Scientist: The target is 4a-hydroxytetrahydrobiopterin dehydratase from Polynucleobacter: MRPLSKSNPPNSLNDFIADLPDWQVSADSKVLSREFIFPDFKSAFQFMSLCANLAEELNHHPDWSNSWNRVAVSLTTHSANALTQLDLTMAKTMDQFSKDVLAG

The starting nanobody is: QVQLQESGGGLVQPGGSLRLSCAASGSILSSSIVGWYRQAPGKQREPVAISFPSGSTYYAEPVKGRFTISRDNAQNKVYLQMNSLKPEDTAVYYCWLFDLLTVEASWGQGTQVTVSS

Structure prediction before any mutation:
Amino acid sequence: MRPLSKSNPPNSLNDFIADLPDWQVSADSKVLSREFIFPDFKSAFQFMSLCANLAEELNHHPDWSNSWNRVAVSLTTHSANALTQLDLTMAKTMDQFSKDVLAG
Amino acid sequence: QVQLQESGGGLVQPGGSLRLSCAASGSILSSSIVGWYRQAPGKQREPVAISFPSGSTYYAEPVKGRFTISRDNAQNKVYLQMNSLKPEDTAVYYCWLFDLLTVEASWGQGTQVTVSS
Repeated sequence: MRPLSKSNPPNSLNDFIADLPDWQVSADSKVLSREFIFPDFKSAFQFMSLCANLAEELNHHPDWSNSWNRVAVSLTTHSANALTQLDLTMAKTMDQFSKDVLAG
Repeated sequence: QVQLQESGGGLVQPGGSLRLSCAASGSILSSSIVGWYRQAPGKQREPVAISFPSGSTYYAEPVKGRFTISRDNAQNKVYLQMNSLKPEDTAVYYCWLFDLLTVEASWGQGTQVTVSS
């Protein structure tokens, strides 16, 4: 179990990556990115609304953009100049929200 | 592993009310996002209401003003008060929990809500 914190880095990059197979890690290992694709704008916006509540809850906000049915997300912890547990928690929760919106 | 069990579903007339209840195993609600999802026949499962540990909430647009999510962390229960029910609210309602400490999701078995005259 990993505690939530802006300053808590993951124990290893491999553990981090293994839980997030659909995310890409930047060359400097400081940014996680993923593009989410939905059937329509309403679905994409519903996903973003859920994620906005998550961001406020964690006090941790993504760098993201939306174009029609696509949501591009970049996660990093600026105060740590690195990836931390907050980025992992956000990425994994976003994965869950996207699955729920897309229906399984 | 958190286990979730829903109750309170049933048949109700349009304009009626139901209260769904979800019992969670263990004492983890205070560190968890919890909520209700629903799936109507032939449709995708959708989020209905989400409660965050801070007390903030999310409601899907079709249910705003009619549904209220609440939680009792001491009793490990989550509730959905559904008022002014409409036929389009007919669905299987699922309790959902996301443990922020373990980064794991859990789902209930679902309870049927049918709104019909």

Colleague: All the structures and binding outcomes we discuss are computed by structure prediction, not measured.

Scientist: Numbering sequentially along the nanobody, what does I33S in CDR1 do?

Colleague: The starting design has no reliable docking position, so Ile33 has no known partners. The mutant is predicted to bind worse. Its placement is also uncertain, so contacts can't explain why.

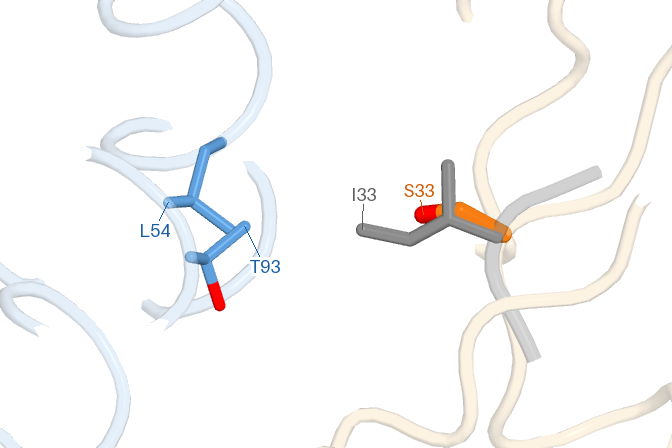
I33S near target Leu54 and Thr93, with the old side chain gray, the new one orange and target residues blue. In every panel, a dashed line is a polar contact in that particular model; the text counts only contacts that most of the models share.

Scientist: What about P53N+Y58K in CDR2?

Colleague: Neither Pro53 nor Tyr58 has dependable contacts in the starting design. The predicted effect is negative. The complex remains unresolved, and I can't separate the two mutations.

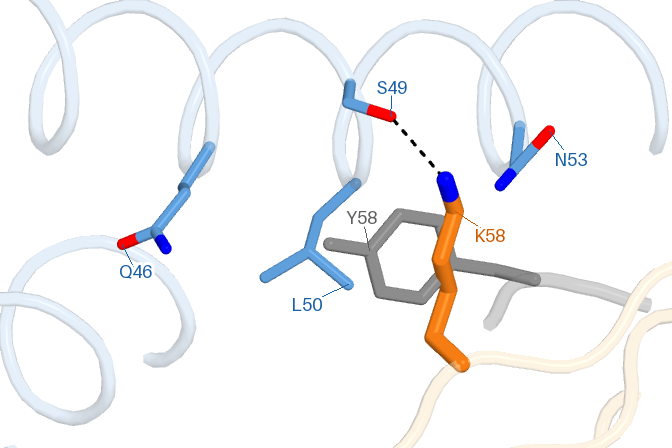
Y58K with target Gln46, Ser49, Leu50 and Asn53.

Scientist: And F98L+A105R in CDR3?

Colleague: The partners of Phe98 and Ala105 are likewise unknown. This mutant is predicted to bind far more tightly and becomes the baseline. It docks convincingly, with Leu98 against the target's Thr93, while Arg105 lies along its Gln96 and forms a salt bridge with its Asp100. That charge pair plausibly anchors the loop, though both mutations may contribute.

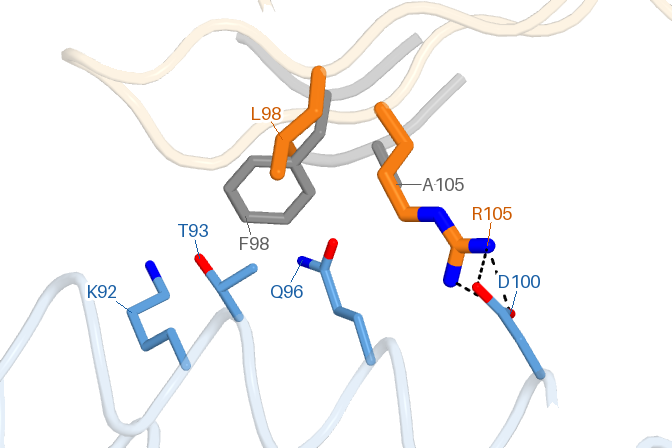
F98L+A105R with target Lys92, Thr93, Gln96 and Asp100.

Scientist: How does D99E+L100H compare with that baseline?

Colleague: In CDR3, Asp99 has no consistent partner, and Leu100 touches the target's Leu4. The predicted effect is strongly negative, and the docking becomes uncertain. Polar histidine may replace a greasy contact poorly, or the longer glutamate may disturb the loop.

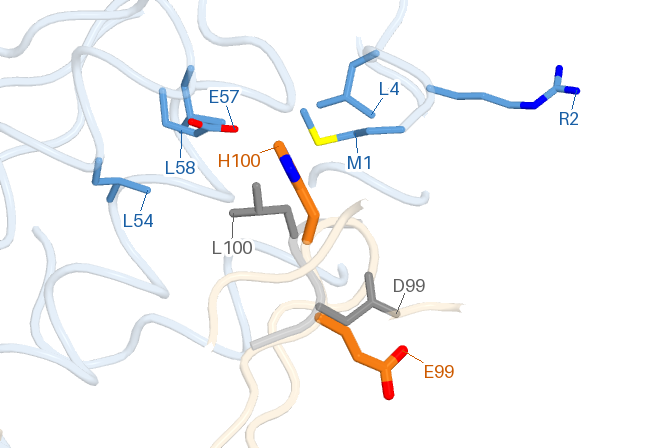
D99E+L100H with target Met1, Arg2, Leu4, Leu54, Glu57 and Leu58.

Scientist: What happens with L98N+L101M?

Colleague: These CDR3 leucines rest against the target's Thr93 and Leu4, respectively. The mutant is predicted to bind much worse, with no trustworthy placement. Perhaps polar asparagine suits a site that held leucine badly, but the more flexible methionine could also matter.

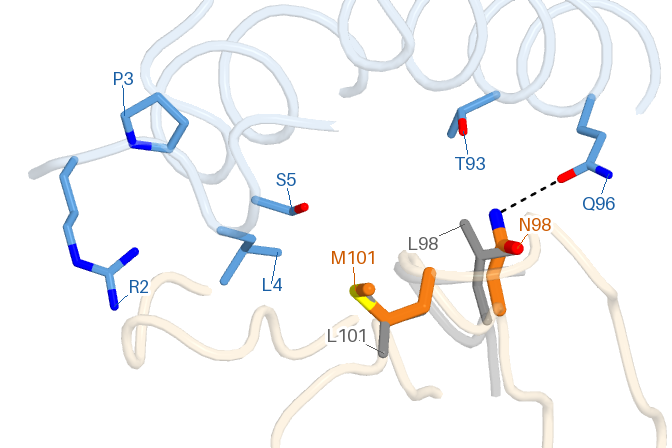
L98N+L101M with target Arg2, Pro3, Leu4, Ser5, Thr93 and Gln96.

Scientist: Back in CDR2, what does S54R do?

Colleague: Ser54 hydrogen-bonds to the target's Glu57 through both backbone and side chain. The predicted effect is positive, so this is the new baseline. Arg54 keeps the backbone bond and lies against Glu57. Nearby, the binder's Phe52 gains contact with target Leu54, and its Ser56 bonds to target Asn53. A long, positive side chain probably suits this acidic spot, although no salt bridge appears.

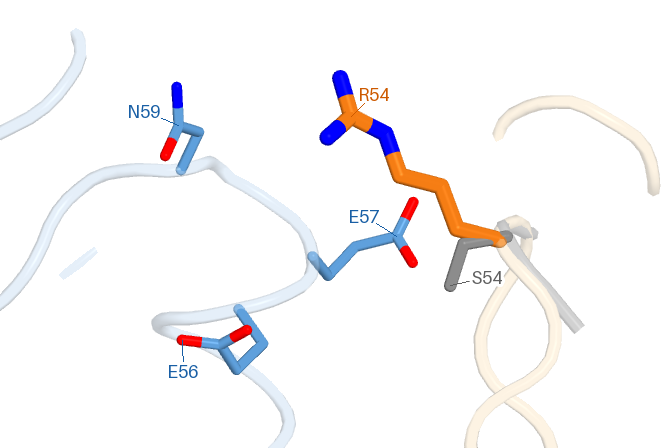
S54R with target Glu56, Glu57 and Asn59.

Scientist: And R105S?

Colleague: Arg105 touches and hydrogen-bonds to the target's Gln96, and pairs with its Asp100. With serine, the nanobody is predicted to bind more weakly. The Gln96 contacts survive, but the salt bridge goes, as do the binder's Tyr37 and Tyr58 hydrogen bonds and its Val103 contact with target Thr89. New hydrophobic contacts with target Leu50 and Phe97 apparently don't compensate, suggesting that arginine steadies the wider interface.

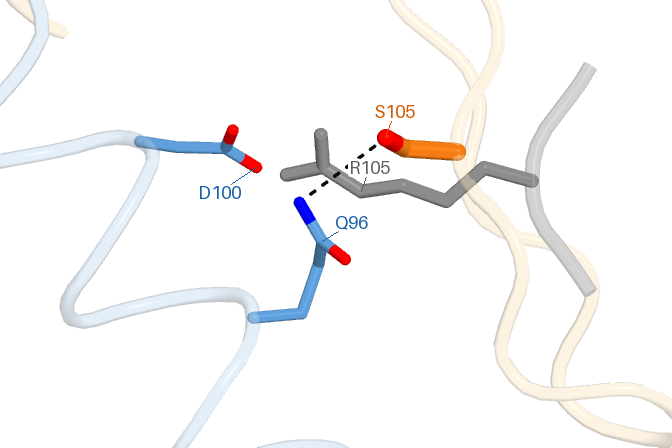
R105S with target Gln96 and Asp100.

Scientist: How about L29F+S56N?

Colleague: Leu29 in CDR1 has no lasting target contact, while Ser56 in CDR2 hydrogen-bonds to the target's Asn53. The pair is predicted to bind better, and both mutations join the baseline. Asn56 bonds to the backbone of that same target residue, perhaps helped by its longer reach. Phe29 still has no steady partner, but an indirect contribution remains possible.

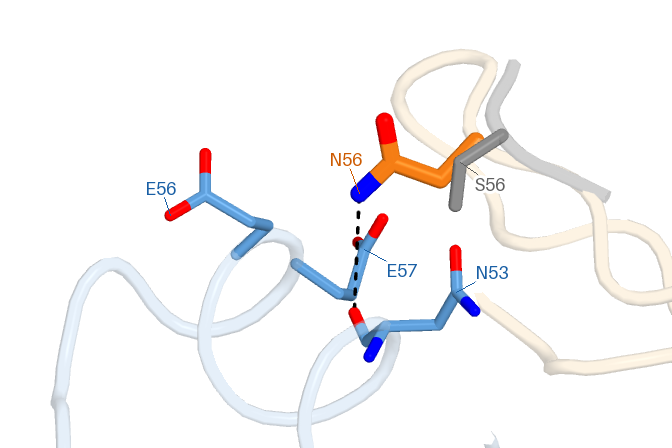
S56N with target Asn53, Glu56 and Glu57.

Scientist: What does P53N do by itself?

Colleague: Pro53 sits against the target's Glu57. Predicted binding is essentially unchanged, so the baseline stays. The new asparagine bonds to Glu57 through a backbone amide that proline lacks. The binder's Ile33 and Leu100 also reach Glu57, and its Asn56 adds a bond to target Asn53. These gains may only offset the loss of proline's rigidity.

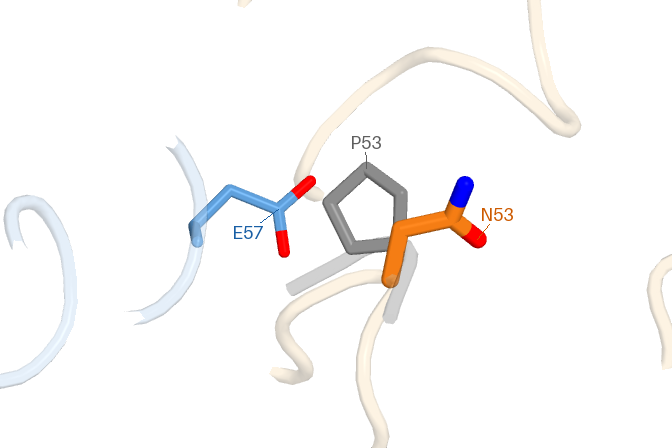
P53N with target Glu57.

Scientist: And F52W+R54A?

Colleague: Phe52 in CDR2 covers the target's Asn53, Leu54 and Glu57, while Arg54 lies along Glu57 and bonds to it through the backbone. The predicted effect is negative. Trp52 keeps its predecessor's contacts and adds target Phe97, but Ala54 retains only the backbone bond. Losing arginine's side chain is a plausible cost, though tryptophan's bulk might be another.

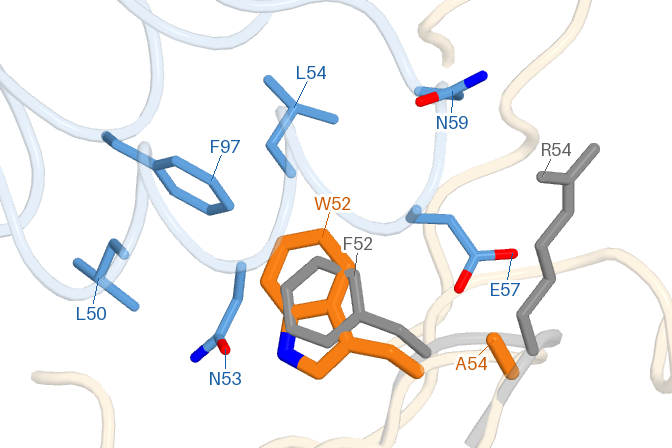
F52W+R54A with target Leu50, Asn53, Leu54, Glu57, Asn59 and Phe97.

Scientist: What comes of R54P+L98Y?

Colleague: Arg54 holds the target's Glu57, and Leu98 now just grazes its Thr93 and Gln96. This mutant is predicted to bind far more weakly, and its position can't be trusted. Proline cannot donate the backbone hydrogen bond, and tyrosine may crowd a space that fits leucine. Either could be responsible.

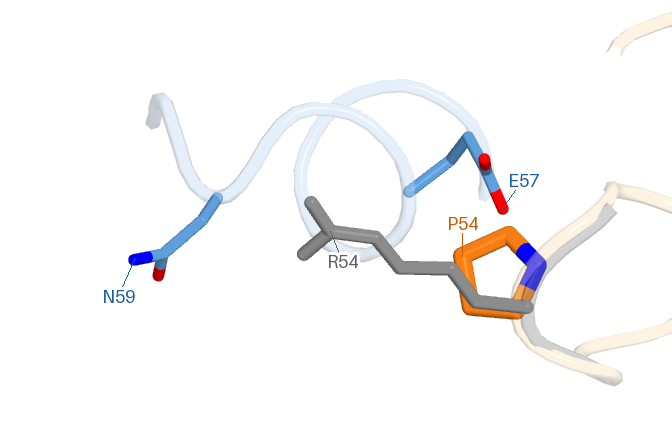
R54P, laid onto the earlier design's pose, with target Glu57 and Asn59.

Scientist: What about S31I+R105A?

Colleague: Ser31 in CDR1 has no regular partner. Arg105 bonds to the backbone and side chain of the target's Gln96, besides pairing with its Asp100. Here the predicted effect is sharply negative. Ile31 finds no steady contact, Ala105 merely touches Gln96, and the binder's Val103 loses its backbone bond to that residue. Dismantling this polar network is the likely cause, though Ile31 isn't cleared.

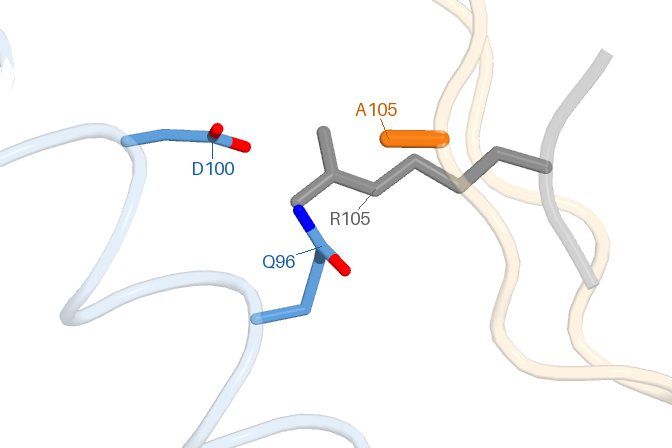
R105A with target Gln96 and Asp100.

Scientist: How does F52T+P53H fare?

Colleague: Phe52 spans the target's Asn53, Leu54 and Glu57, and Pro53 also touches Glu57. The mutant is predicted to bind worse. Both new residues touch and hydrogen-bond to Glu57, but Thr52 doesn't reach target Leu54. Exposed hydrogen bonds compete with water, so they may not repay the lost aromatic cover. Histidine's own share is unclear.

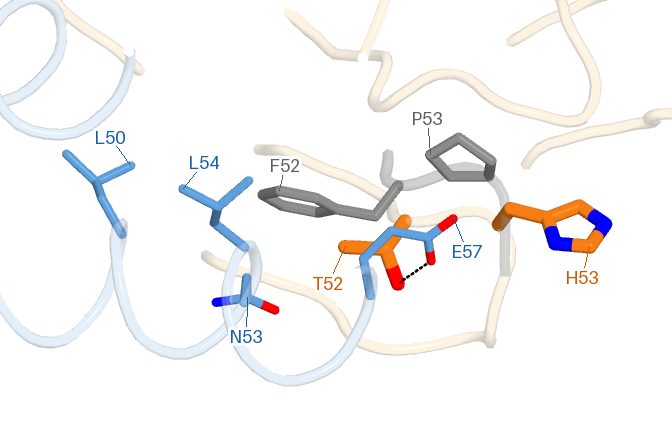
F52T+P53H with target Leu50, Asn53, Leu54 and Glu57.

Scientist: And S31I+R54A?

Colleague: Ser31 has no stable target contact, while Arg54 meets the target's Glu57 with both backbone and side chain. The combination is predicted to bind more weakly. Ile31 remains unpartnered, and Ala54 again keeps just the backbone bond. Together with the gain from S54R, that suggests arginine's side chain matters, although alanine never appears here alone.

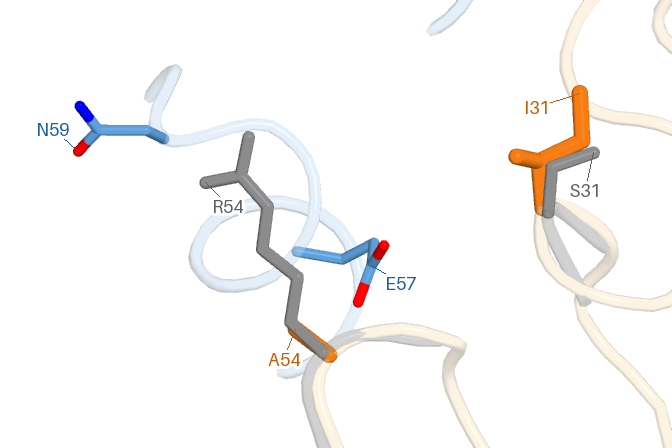
S31I+R54A with target Glu57 and Asn59.

Scientist: What does F52Y+R105A give?

Colleague: Phe52 rests on the target's Asn53, Leu54 and Glu57, and Arg105 grips its Gln96 and Asp100. The result is a large negative effect on predicted binding. Tyr52 keeps those contacts, reaches target Phe97 and bonds to the backbone of target Leu50. Ala105, however, loses the salt bridge and hydrogen bonds, and Val103's backbone bond goes too. Both R105A mutants fall steeply, which points toward that mutation and leaves tyrosine's value open.

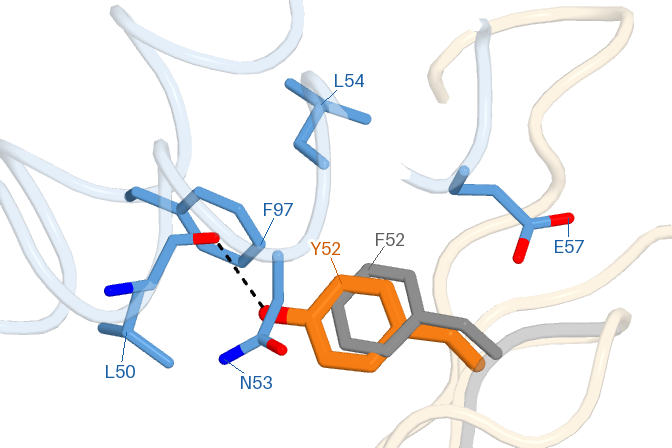
F52Y with target Leu50, Asn53, Leu54, Glu57 and Phe97.

Scientist: How about Y58W?

Colleague: Tyr58 in CDR2 hydrogen-bonds to the target's Gln46 and lies across its Ser49 and Leu50. The predicted effect is neutral, and the baseline stands. Trp58 touches all three and bonds to Ser49 instead. Either large ring with a hydrogen-bond donor seems to serve.

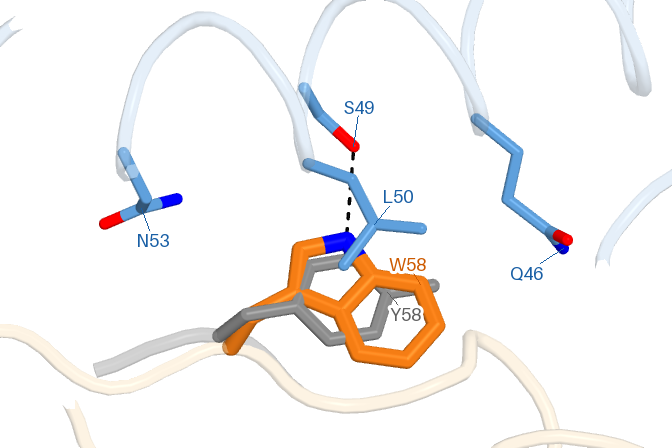
Y58W with target Gln46, Ser49, Leu50 and Asn53.

Scientist: And Y58V+R105N?

Colleague: Tyr58 engages the target's Gln46, Ser49 and Leu50, and Arg105 its Gln96 and Asp100. This mutant is predicted to bind far worse. Val58 touches target Leu50 and Asn53 but makes no hydrogen bond. Asn105 keeps a bond to Gln96 without the salt bridge, and Val103's backbone bond disappears. Shortening both side chains probably loosens two separate parts of the interface.

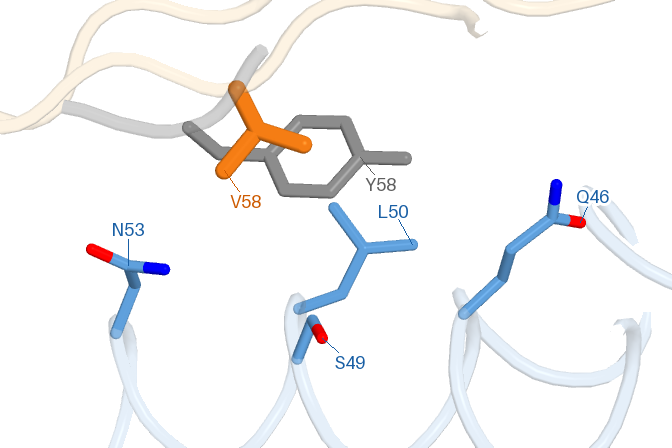
Y58V with target Gln46, Ser49, Leu50 and Asn53.

Scientist: Which design is best overall?

Colleague: The baseline carrying L29F+S54R+S56N+F98L+A105R, which is predicted to bind far better than the start, with a confidently modelled interface: QVQLQESGGGLVQPGGSLRLSCAASGSIFSSSIVGWYRQAPGKQREPVAISFPRGNTYYAEPVKGRFTISRDNAQNKVYLQMNSLKPEDTAVYYCWLLDLLTVERSWGQGTQVTVSS

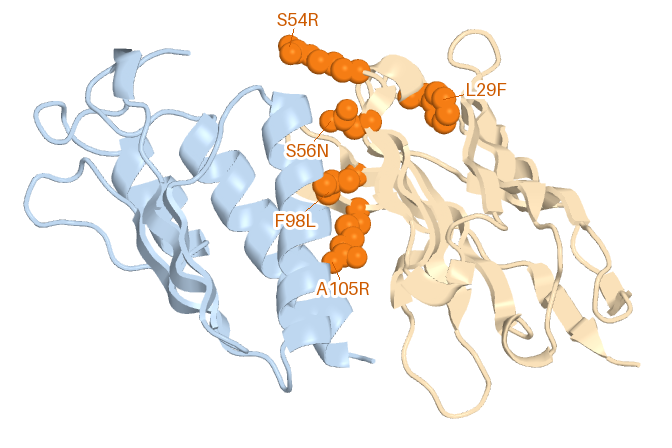
The final complex, with the target pale blue, the binder pale orange and side chains that differ from the start as orange spheres.

Scientist: So what does this target want from a binder?

Colleague: The predictions favor gripping two helical stretches. On one, the binder's Arg105 supplies the reach and positive charge to engage target Gln96 and Asp100. Val103 nestles against target Thr89, Lys92 and Thr93, with a backbone bond to Gln96. Trp96 meets target Phe97, and framework Tyr37 and Gln44 meet target Asp100 and Ala103, though these supporting residues are never varied.

On the other stretch, they favor arginine at binder position 54, with its backbone free to bond to target Glu57, and phenylalanine at 52 over target Leu54. Position 56 suits asparagine, bonded to the backbone of target Asn53. Position 58 takes tyrosine or tryptophan, and 53 takes proline or asparagine.

Above all, the predictions argue against short, uncharged residues at binder position 105. Less certainly, since those mutations come in pairs, they disfavor alanine or proline at 54, a small residue at 52, and replacing the CDR3 leucines at 98, 100 and 101. Extra contacts alone don't ensure better predicted binding, particularly when either arginine is lost.